The starting design is a 67-residue minibinder that lays two helices against its target, a PTS EIIB type-4 domain-containing protein from Bacteria candidate phyla. Every structure and binding effect described here is a computed prediction, not a measurement.

Target sequence: MFILRVDDRLIHGQVIAGWVRPLGIERLILSSDAIAPDEWLRKAYTLAVPDDISLAILTLDETIRSLGKGHPEKLMVVVESVADAKYLIDNGLGVEDLNLGCIGYREGRMEITPYIYLDADEMKLLVQIGRNGIKVEARALPNSPPVDVLAVIRSRQ

Starting design: MSEQEKIEKTFERVINIAEYLRDIEEMKEQQIKILEILAKYQSKSTNEEKRKKANEVIEKSLKDLSQ

The predicted pose of the binder on its target:
Amino acid sequence: MFILRVDDRLIHGQVIAGWVRPLGIERLILSSDAIAPDEWLRKAYTLAVPDDISLAILTLDETIRSLGKGHPEKLMVVVESVADAKYLIDNGLGVEDLNLGCIGYREGRMEITPYIYLDADEMKLLVQIGRNGIKVEARALPNSPPVDVLAVIRSRQ
Amino acid sequence: MSEQEKIEKTFERVINIAEYLRDIEEMKEQQIKILEILAKYQSKSTNEEKRKKANEVIEKSLKDLSQ
């Protein structure tokens, strides 16, 4: 099991309680060029994750290198943006699905779901990801019905 | 992004983590440690709204820990 998730808050209670624990995720990677080099943010996010969950905080390139040799059976990678997800995919991170968790409102973004807002550039990147055969889905919880994000984008063209 | 904008974004992230940790009883040691980081960024912040939010989180956290 390998989950690639976009969440603009990265790691928070819903991620741990709603996703990591119910699915039995063994390894959690926070992949961010903003977080990984910042000593204090690394400490803060390390504190946010229970001690019994294996956490790595890596740059995008470190993530690609770390996973280039294979990955654990139950892995979750969290990035803060669609652009970061696309970067990982373009550089060889093999996934069948992309999970959109939380992408908050910002001027110029259109509501896709109550928790997912996307601008035109983000929508274009997701369409490109979809053309590679990757399903782009939003789910409140692992067992929730998925929202097909690309279908929603198409319906508003 | 300016250096001050980066500080304010970092501060917001730390506020959110501190607030989330309040709801998790088995992580009290982490609750104490995150307040140190929060205070560090609060001293650098010029955003009144974020500073008020951080004060609320600190006050509630300290009250929780004293019980």

From the binder's first helix, T10, R13 and I17 lie along a target helix bearing L41, A44, Y45 and A48. Binder R13 also forms a salt bridge with target E80, and binder Y20 reaches target H12 and G13. In the connecting loop, binder M27 rests on target P50. The second helix brings Q30, K33, I34, I37, K40 and Y41 against the target's W40, K43, A44 and L47.

Each variant is made from, and compared with, the best design so far, called the incumbent. Replacements always refer to the binder.

## Variant 1: I37V

I37V is predicted to be harmful. The isoleucine lies against target W40, K43 and A44, whereas with valine the model cannot place the binder reliably. Valine is just one carbon smaller, which suggests that the full reach of isoleucine is needed to fill this space.

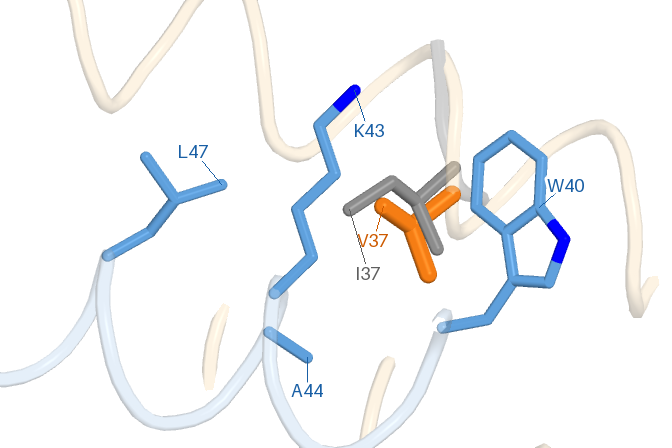
I37V beside target W40, K43, A44 and L47, with the old side chain in gray, the new one in orange and the target's residues in blue. In every panel, a dashed line is a polar contact in that particular model; the description keeps to bonds found in a majority of the models.

## Variant 2: Y41H

Y41H scores below the incumbent. The tyrosine leans on target W40, and the histidine variant has no dependable binding arrangement. A smaller, more polar ring may cover the tryptophan less well in this design.

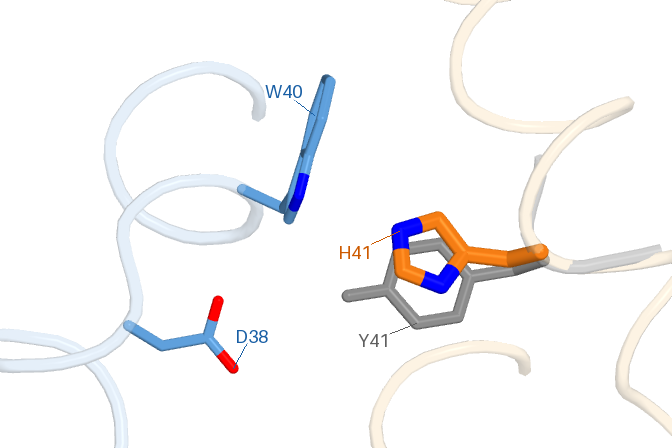
Y41H with target D38 and W40.

## Variant 3: N16H+I17K+I37L

With N16H+I17K+I37L, the design is much less likely to bind, by the model, and its placement becomes uncertain. Binder N16 only grazes target R9, but I17 and I37 both make nonpolar contacts along the target helix. A lysine charge among target A44, Y45 and A48 is a plausible cost, although the replacements cannot be judged separately.

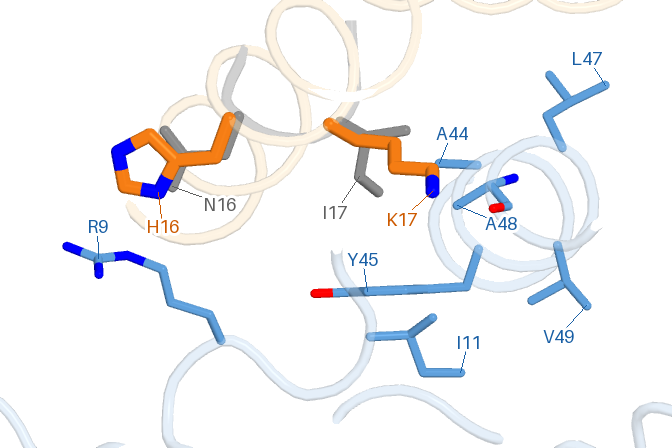
I17K and N16H, laid onto the earlier design's pose, near target R9, A44, Y45 and A48.

## Variant 4: I17V

I17V is expected to reduce affinity. Valine keeps the contacts with target Y45 and A48 but no longer reaches A44. Alanine offers only a methyl group, so the binder probably has to supply the bulk that closes the gap.

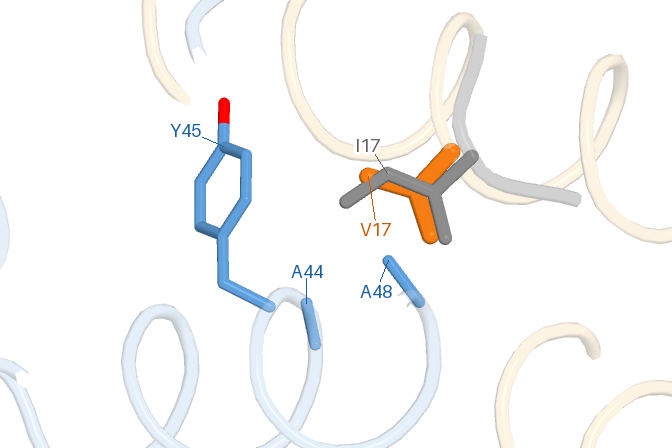
I17V against target A44, Y45 and A48.

## Variant 5: L21F

L21F ranks far lower than the incumbent. The leucine makes only glancing contact with target L47 and A48, yet phenylalanine leaves the complex without a reliable structure. The rigid ring may crowd the target helix or disturb the binder's own packing. A light contact does not necessarily mean there is room to spare.

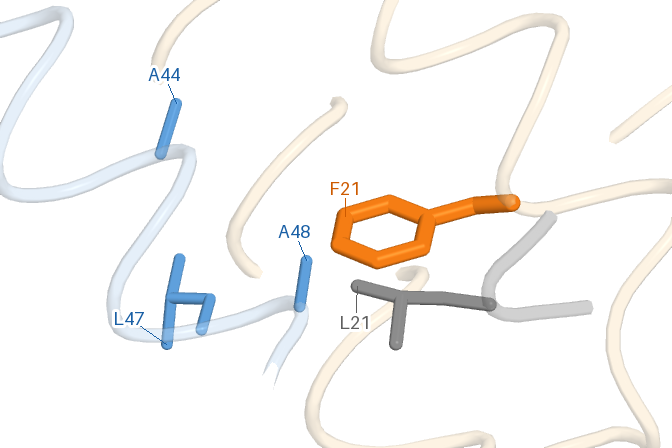
L21F near target A44, L47 and A48.

## Variant 6: Q30N+K33V+K40S

The combination Q30N+K33V+K40S is predicted to be harmful, and the model is unsure where the variant sits. Binder Q30 and K33 flank target L47, while binder K40 lies on target W40. Long polar side chains can cover nonpolar groups with their carbon stems, and shortening them together may forfeit that cover.

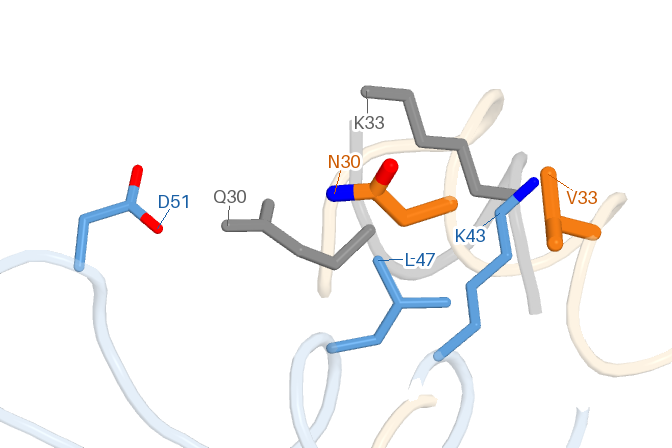
Q30N and K33V around target K43, L47 and D51.

## Variant 7: M27L

M27L is expected to reduce affinity sharply. Methionine extends from the binder's loop onto target P50, but no convincing complex emerges with leucine. Since both are hydrophobic, shape is the likelier cause: a slender, flexible chain may settle against the proline ring where a branched one cannot.

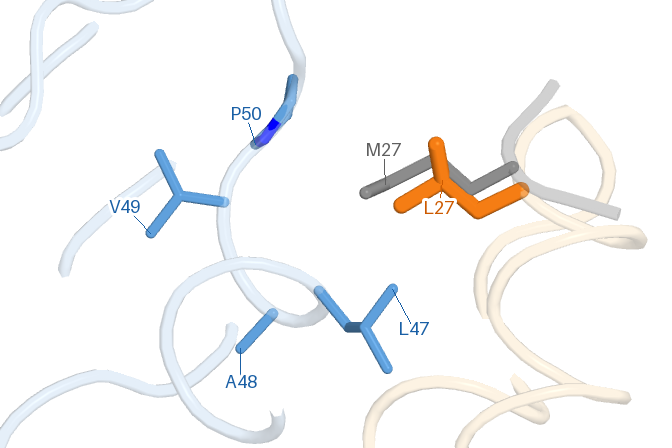
M27L beside target L47, A48, V49 and P50.

## Variant 8: Y20D

Y20D is predicted to be helpful and becomes the incumbent. Tyrosine touches target H12, G13 and A48 and forms a hydrogen bond to the A48 backbone. Aspartate gives up A48, stays against H12 and forms a hydrogen bond to the G13 backbone instead.

Target G13 lies at the start of a helix, where backbone NH groups often lack partners and favor a negative charge. That, perhaps aided by nearby target R9, could explain why a small acid outperforms a large ring.

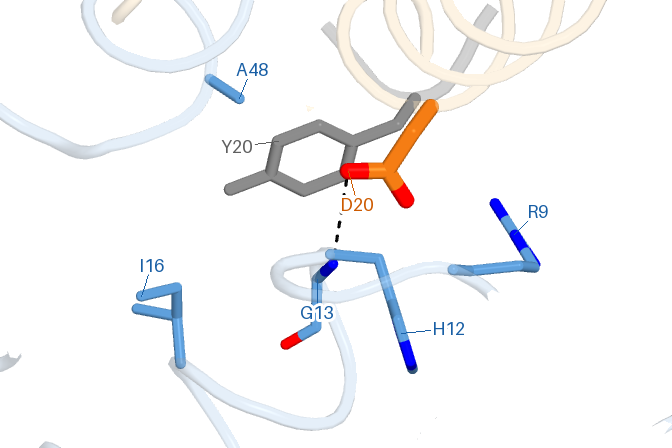
Y20D among target R9, H12, G13, I16 and A48.

## Variant 9: I17L+D20N+K40R

I17L+D20N+K40R scores far below the new incumbent, with no trustworthy placement on the target. The variant alters the branching against target A44, Y45 and A48, removes the charge beside target G13 and enlarges the group next to target W40. Each replacement looks conservative, and this comparison cannot apportion the loss.

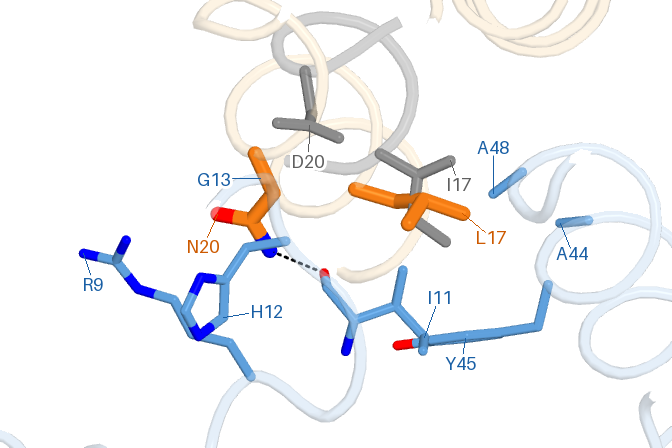
I17L and D20N near target H12, G13, A44, Y45 and A48.

## Variant 10: S43A

S43A ranks lower than the incumbent. Neither serine nor alanine at this position in the binder's second helix keeps a lasting contact with the target, so the contacts do not explain the result.

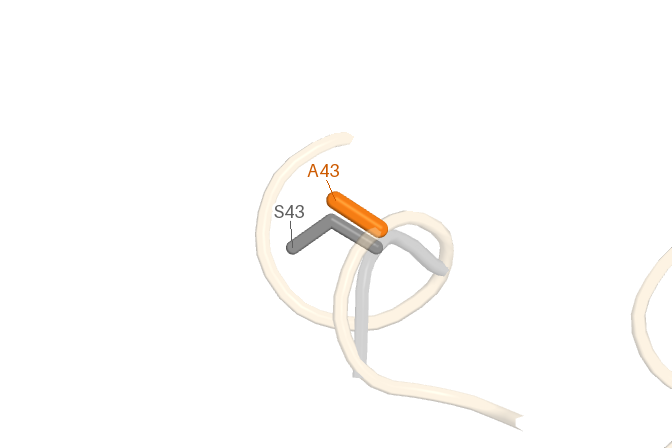
S43A, with no target residue close enough to be drawn.

## Variant 11: D20N

D20N makes the design much less likely to bind, by the model. Aspartate sits against target H12 and bonds to the G13 backbone, whereas the asparagine variant cannot be positioned with confidence. The side chains are nearly the same size, so the advantage of aspartate probably comes from its charge and its ability to accept hydrogen bonds at either oxygen. This replacement alone could account for the large loss in variant 9.

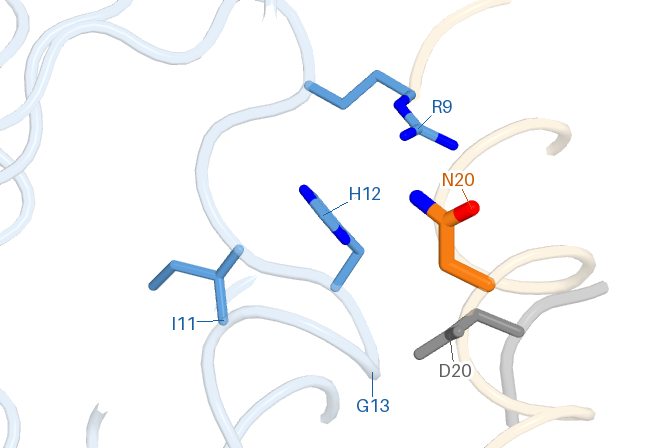
D20N with target R9, I11, H12 and G13.

## Variant 12: K33H+I37V+K40E

K33H+I37V+K40E is predicted to be very harmful, and the binding arrangement is again unresolved. It combines I37V, already unfavorable in the starting design, with changes to the lysines covering target L47 and W40. Thinner packing along the target helix is a reasonable explanation, but the share of each replacement is unknown.

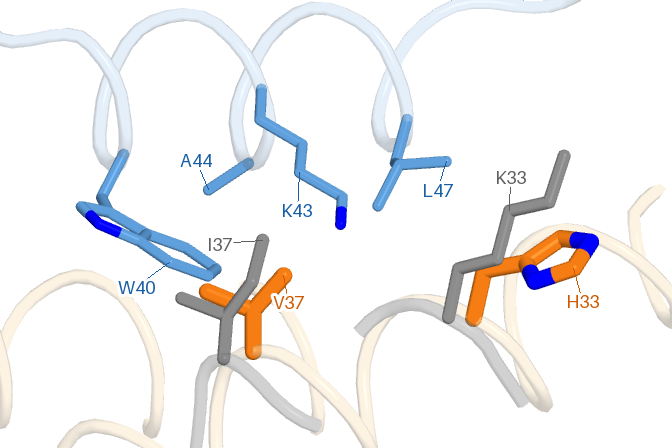
I37V and K33H facing target W40, K43, A44 and L47.

## Variant 13: I17W

For I17W, the model expects a steep fall in affinity and finds no clear fit. Tryptophan is probably too bulky for the space that isoleucine occupies against target A44, Y45 and A48. Together with I17V, this points to a site that tolerates little change in size in either direction.

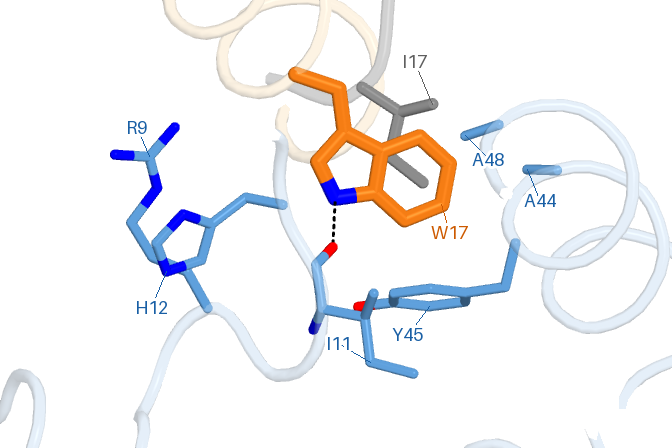
I17W surrounded by target R9, H12, A44, Y45 and A48.

## Variant 14: Y41N

Y41N scores below the incumbent. Asparagine only brushes target W40, which the tyrosine covers. Elsewhere, binder I17 loses contact with target A48 and binder I37 with target A44, while binder T10 gains a hydrogen bond to target D38. The binder appears to shift, and the new bond seemingly fails to repay the lost packing.

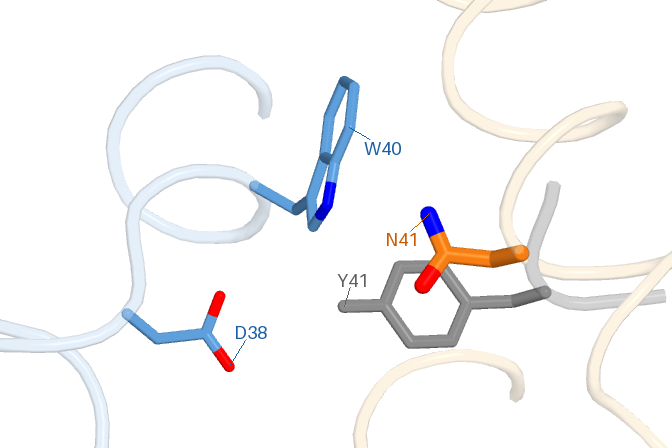
Y41N next to target D38 and W40.

## Variant 15: I24R

I24R is expected to enhance affinity greatly, and it is carried forward alongside Y20D. The isoleucine in the binder's loop has no persistent contact with the target. Arginine reaches across to target G13 and forms a hydrogen bond to the backbone of target A48, although binder I17 loses its own contact with A48.

Target A48 ends a helix, where exposed carbonyl oxygens suit a positive hydrogen-bond donor. Arginine thus restores a link to the backbone that the original Y20 engaged, while D20 stays in place. Holding the ends of two target helices with complementary charges plausibly explains the gain.

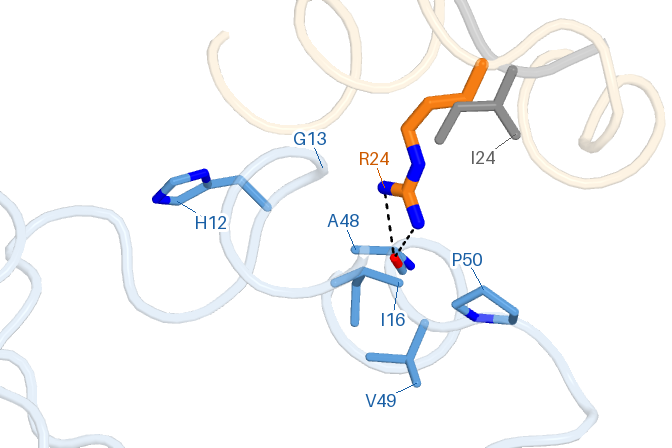
I24R with target H12, G13, I16, A48, V49 and P50.

## Variant 16: T10G+E25P+K44L

T10G+E25P+K44L ranks higher and takes over as the incumbent, with all three replacements retained. Glycine keeps little of the threonine's contact with target L41, and binder positions 25 and 44 do not consistently touch the target before or after. However, binder R13 gains contact with target Y45, and binder Y41 with target L41. Removing the threonine side chain may let the helices settle closer, or proline may stiffen the loop, but no replacement can be credited individually.

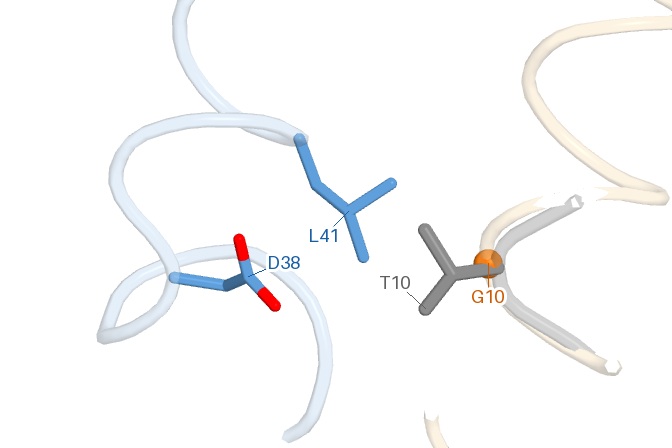
T10G near target D38 and L41.

## Variant 17: K40Y

K40Y is predicted to be harmless but no improvement, so the lysine stays. Both side chains rest against target W40. The carbon stem of lysine apparently serves about as well as an aromatic ring, and its charge seems dispensable.

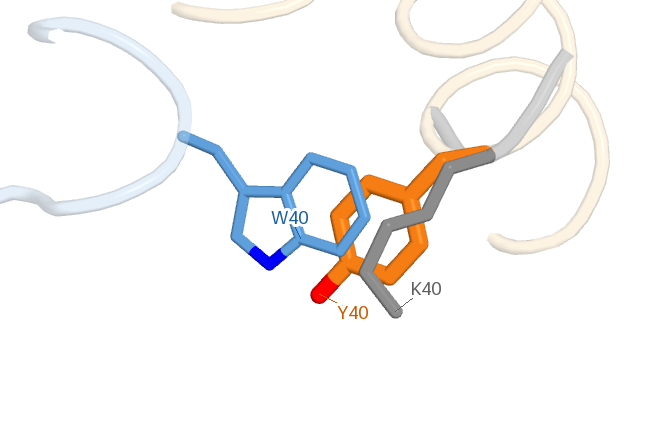
K40Y alongside target W40.

## Variant 18: Y41Q

Y41Q scores about level with the incumbent, which is kept. Tyrosine contacts target W40 and L41, while glutamine only skims W40, so the contacts alone do not explain the tie. Histidine and asparagine were unfavorable in earlier designs. The longer chain of glutamine may suit the site better, or the improved interface may now depend less on this position.

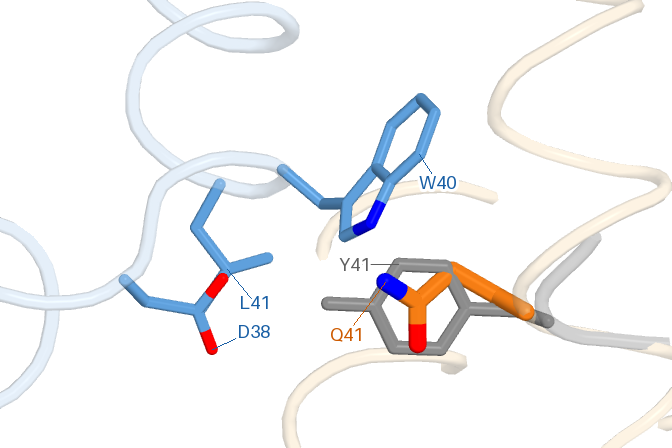
Y41Q with target D38, W40 and L41.

## What the target asks of a binder

The best design overall is variant 16, which carries T10G+Y20D+I24R+E25P+K44L. It ranks far higher than the starting design, and its interface is predicted with confidence.

Final design: MSEQEKIEKGFERVINIAEDLRDRPEMKEQQIKILEILAKYQSLSTNEEKRKKANEVIEKSLKDLSQ

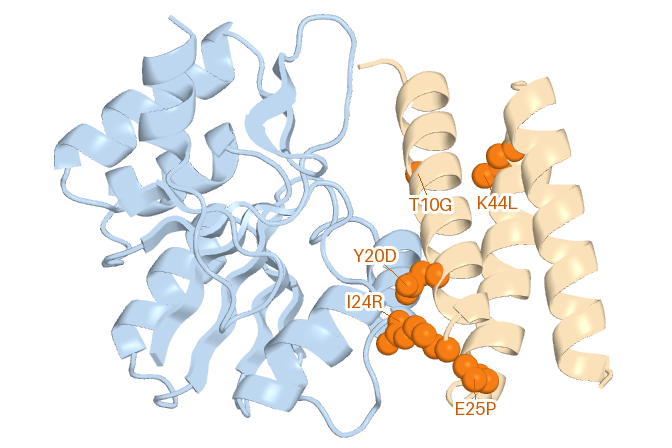
The whole final complex, with the target in pale blue, the binder in pale orange and the side chains that differ from the start as orange spheres.

The predictions favor closely fitted nonpolar packing along the target helix from W40 to A48. Isoleucine is preferred at binder positions 17 and 37, on either side of target A44, and methionine at 27 against target P50. Binder Q30, K33 and I34 cover target L47, while binder R13 lies over target I35, L41 and Y45 and pairs with E80, although none of these was varied alone.

The clearest predicted gains come from charged side chains that meet the target's backbone: aspartate at binder position 20 for target G13, and arginine at 24 for target A48. There is more freedom around target W40, where the final design accepts lysine or tyrosine at binder position 40 and tyrosine or glutamine at 41.

The model disfavors shortening binder I17 or I37, placing large rings at 17 or 21, branching the side chain at 27 and exchanging D20 for its neutral amide. On this surface, even a chemically similar replacement can carry a large predicted cost.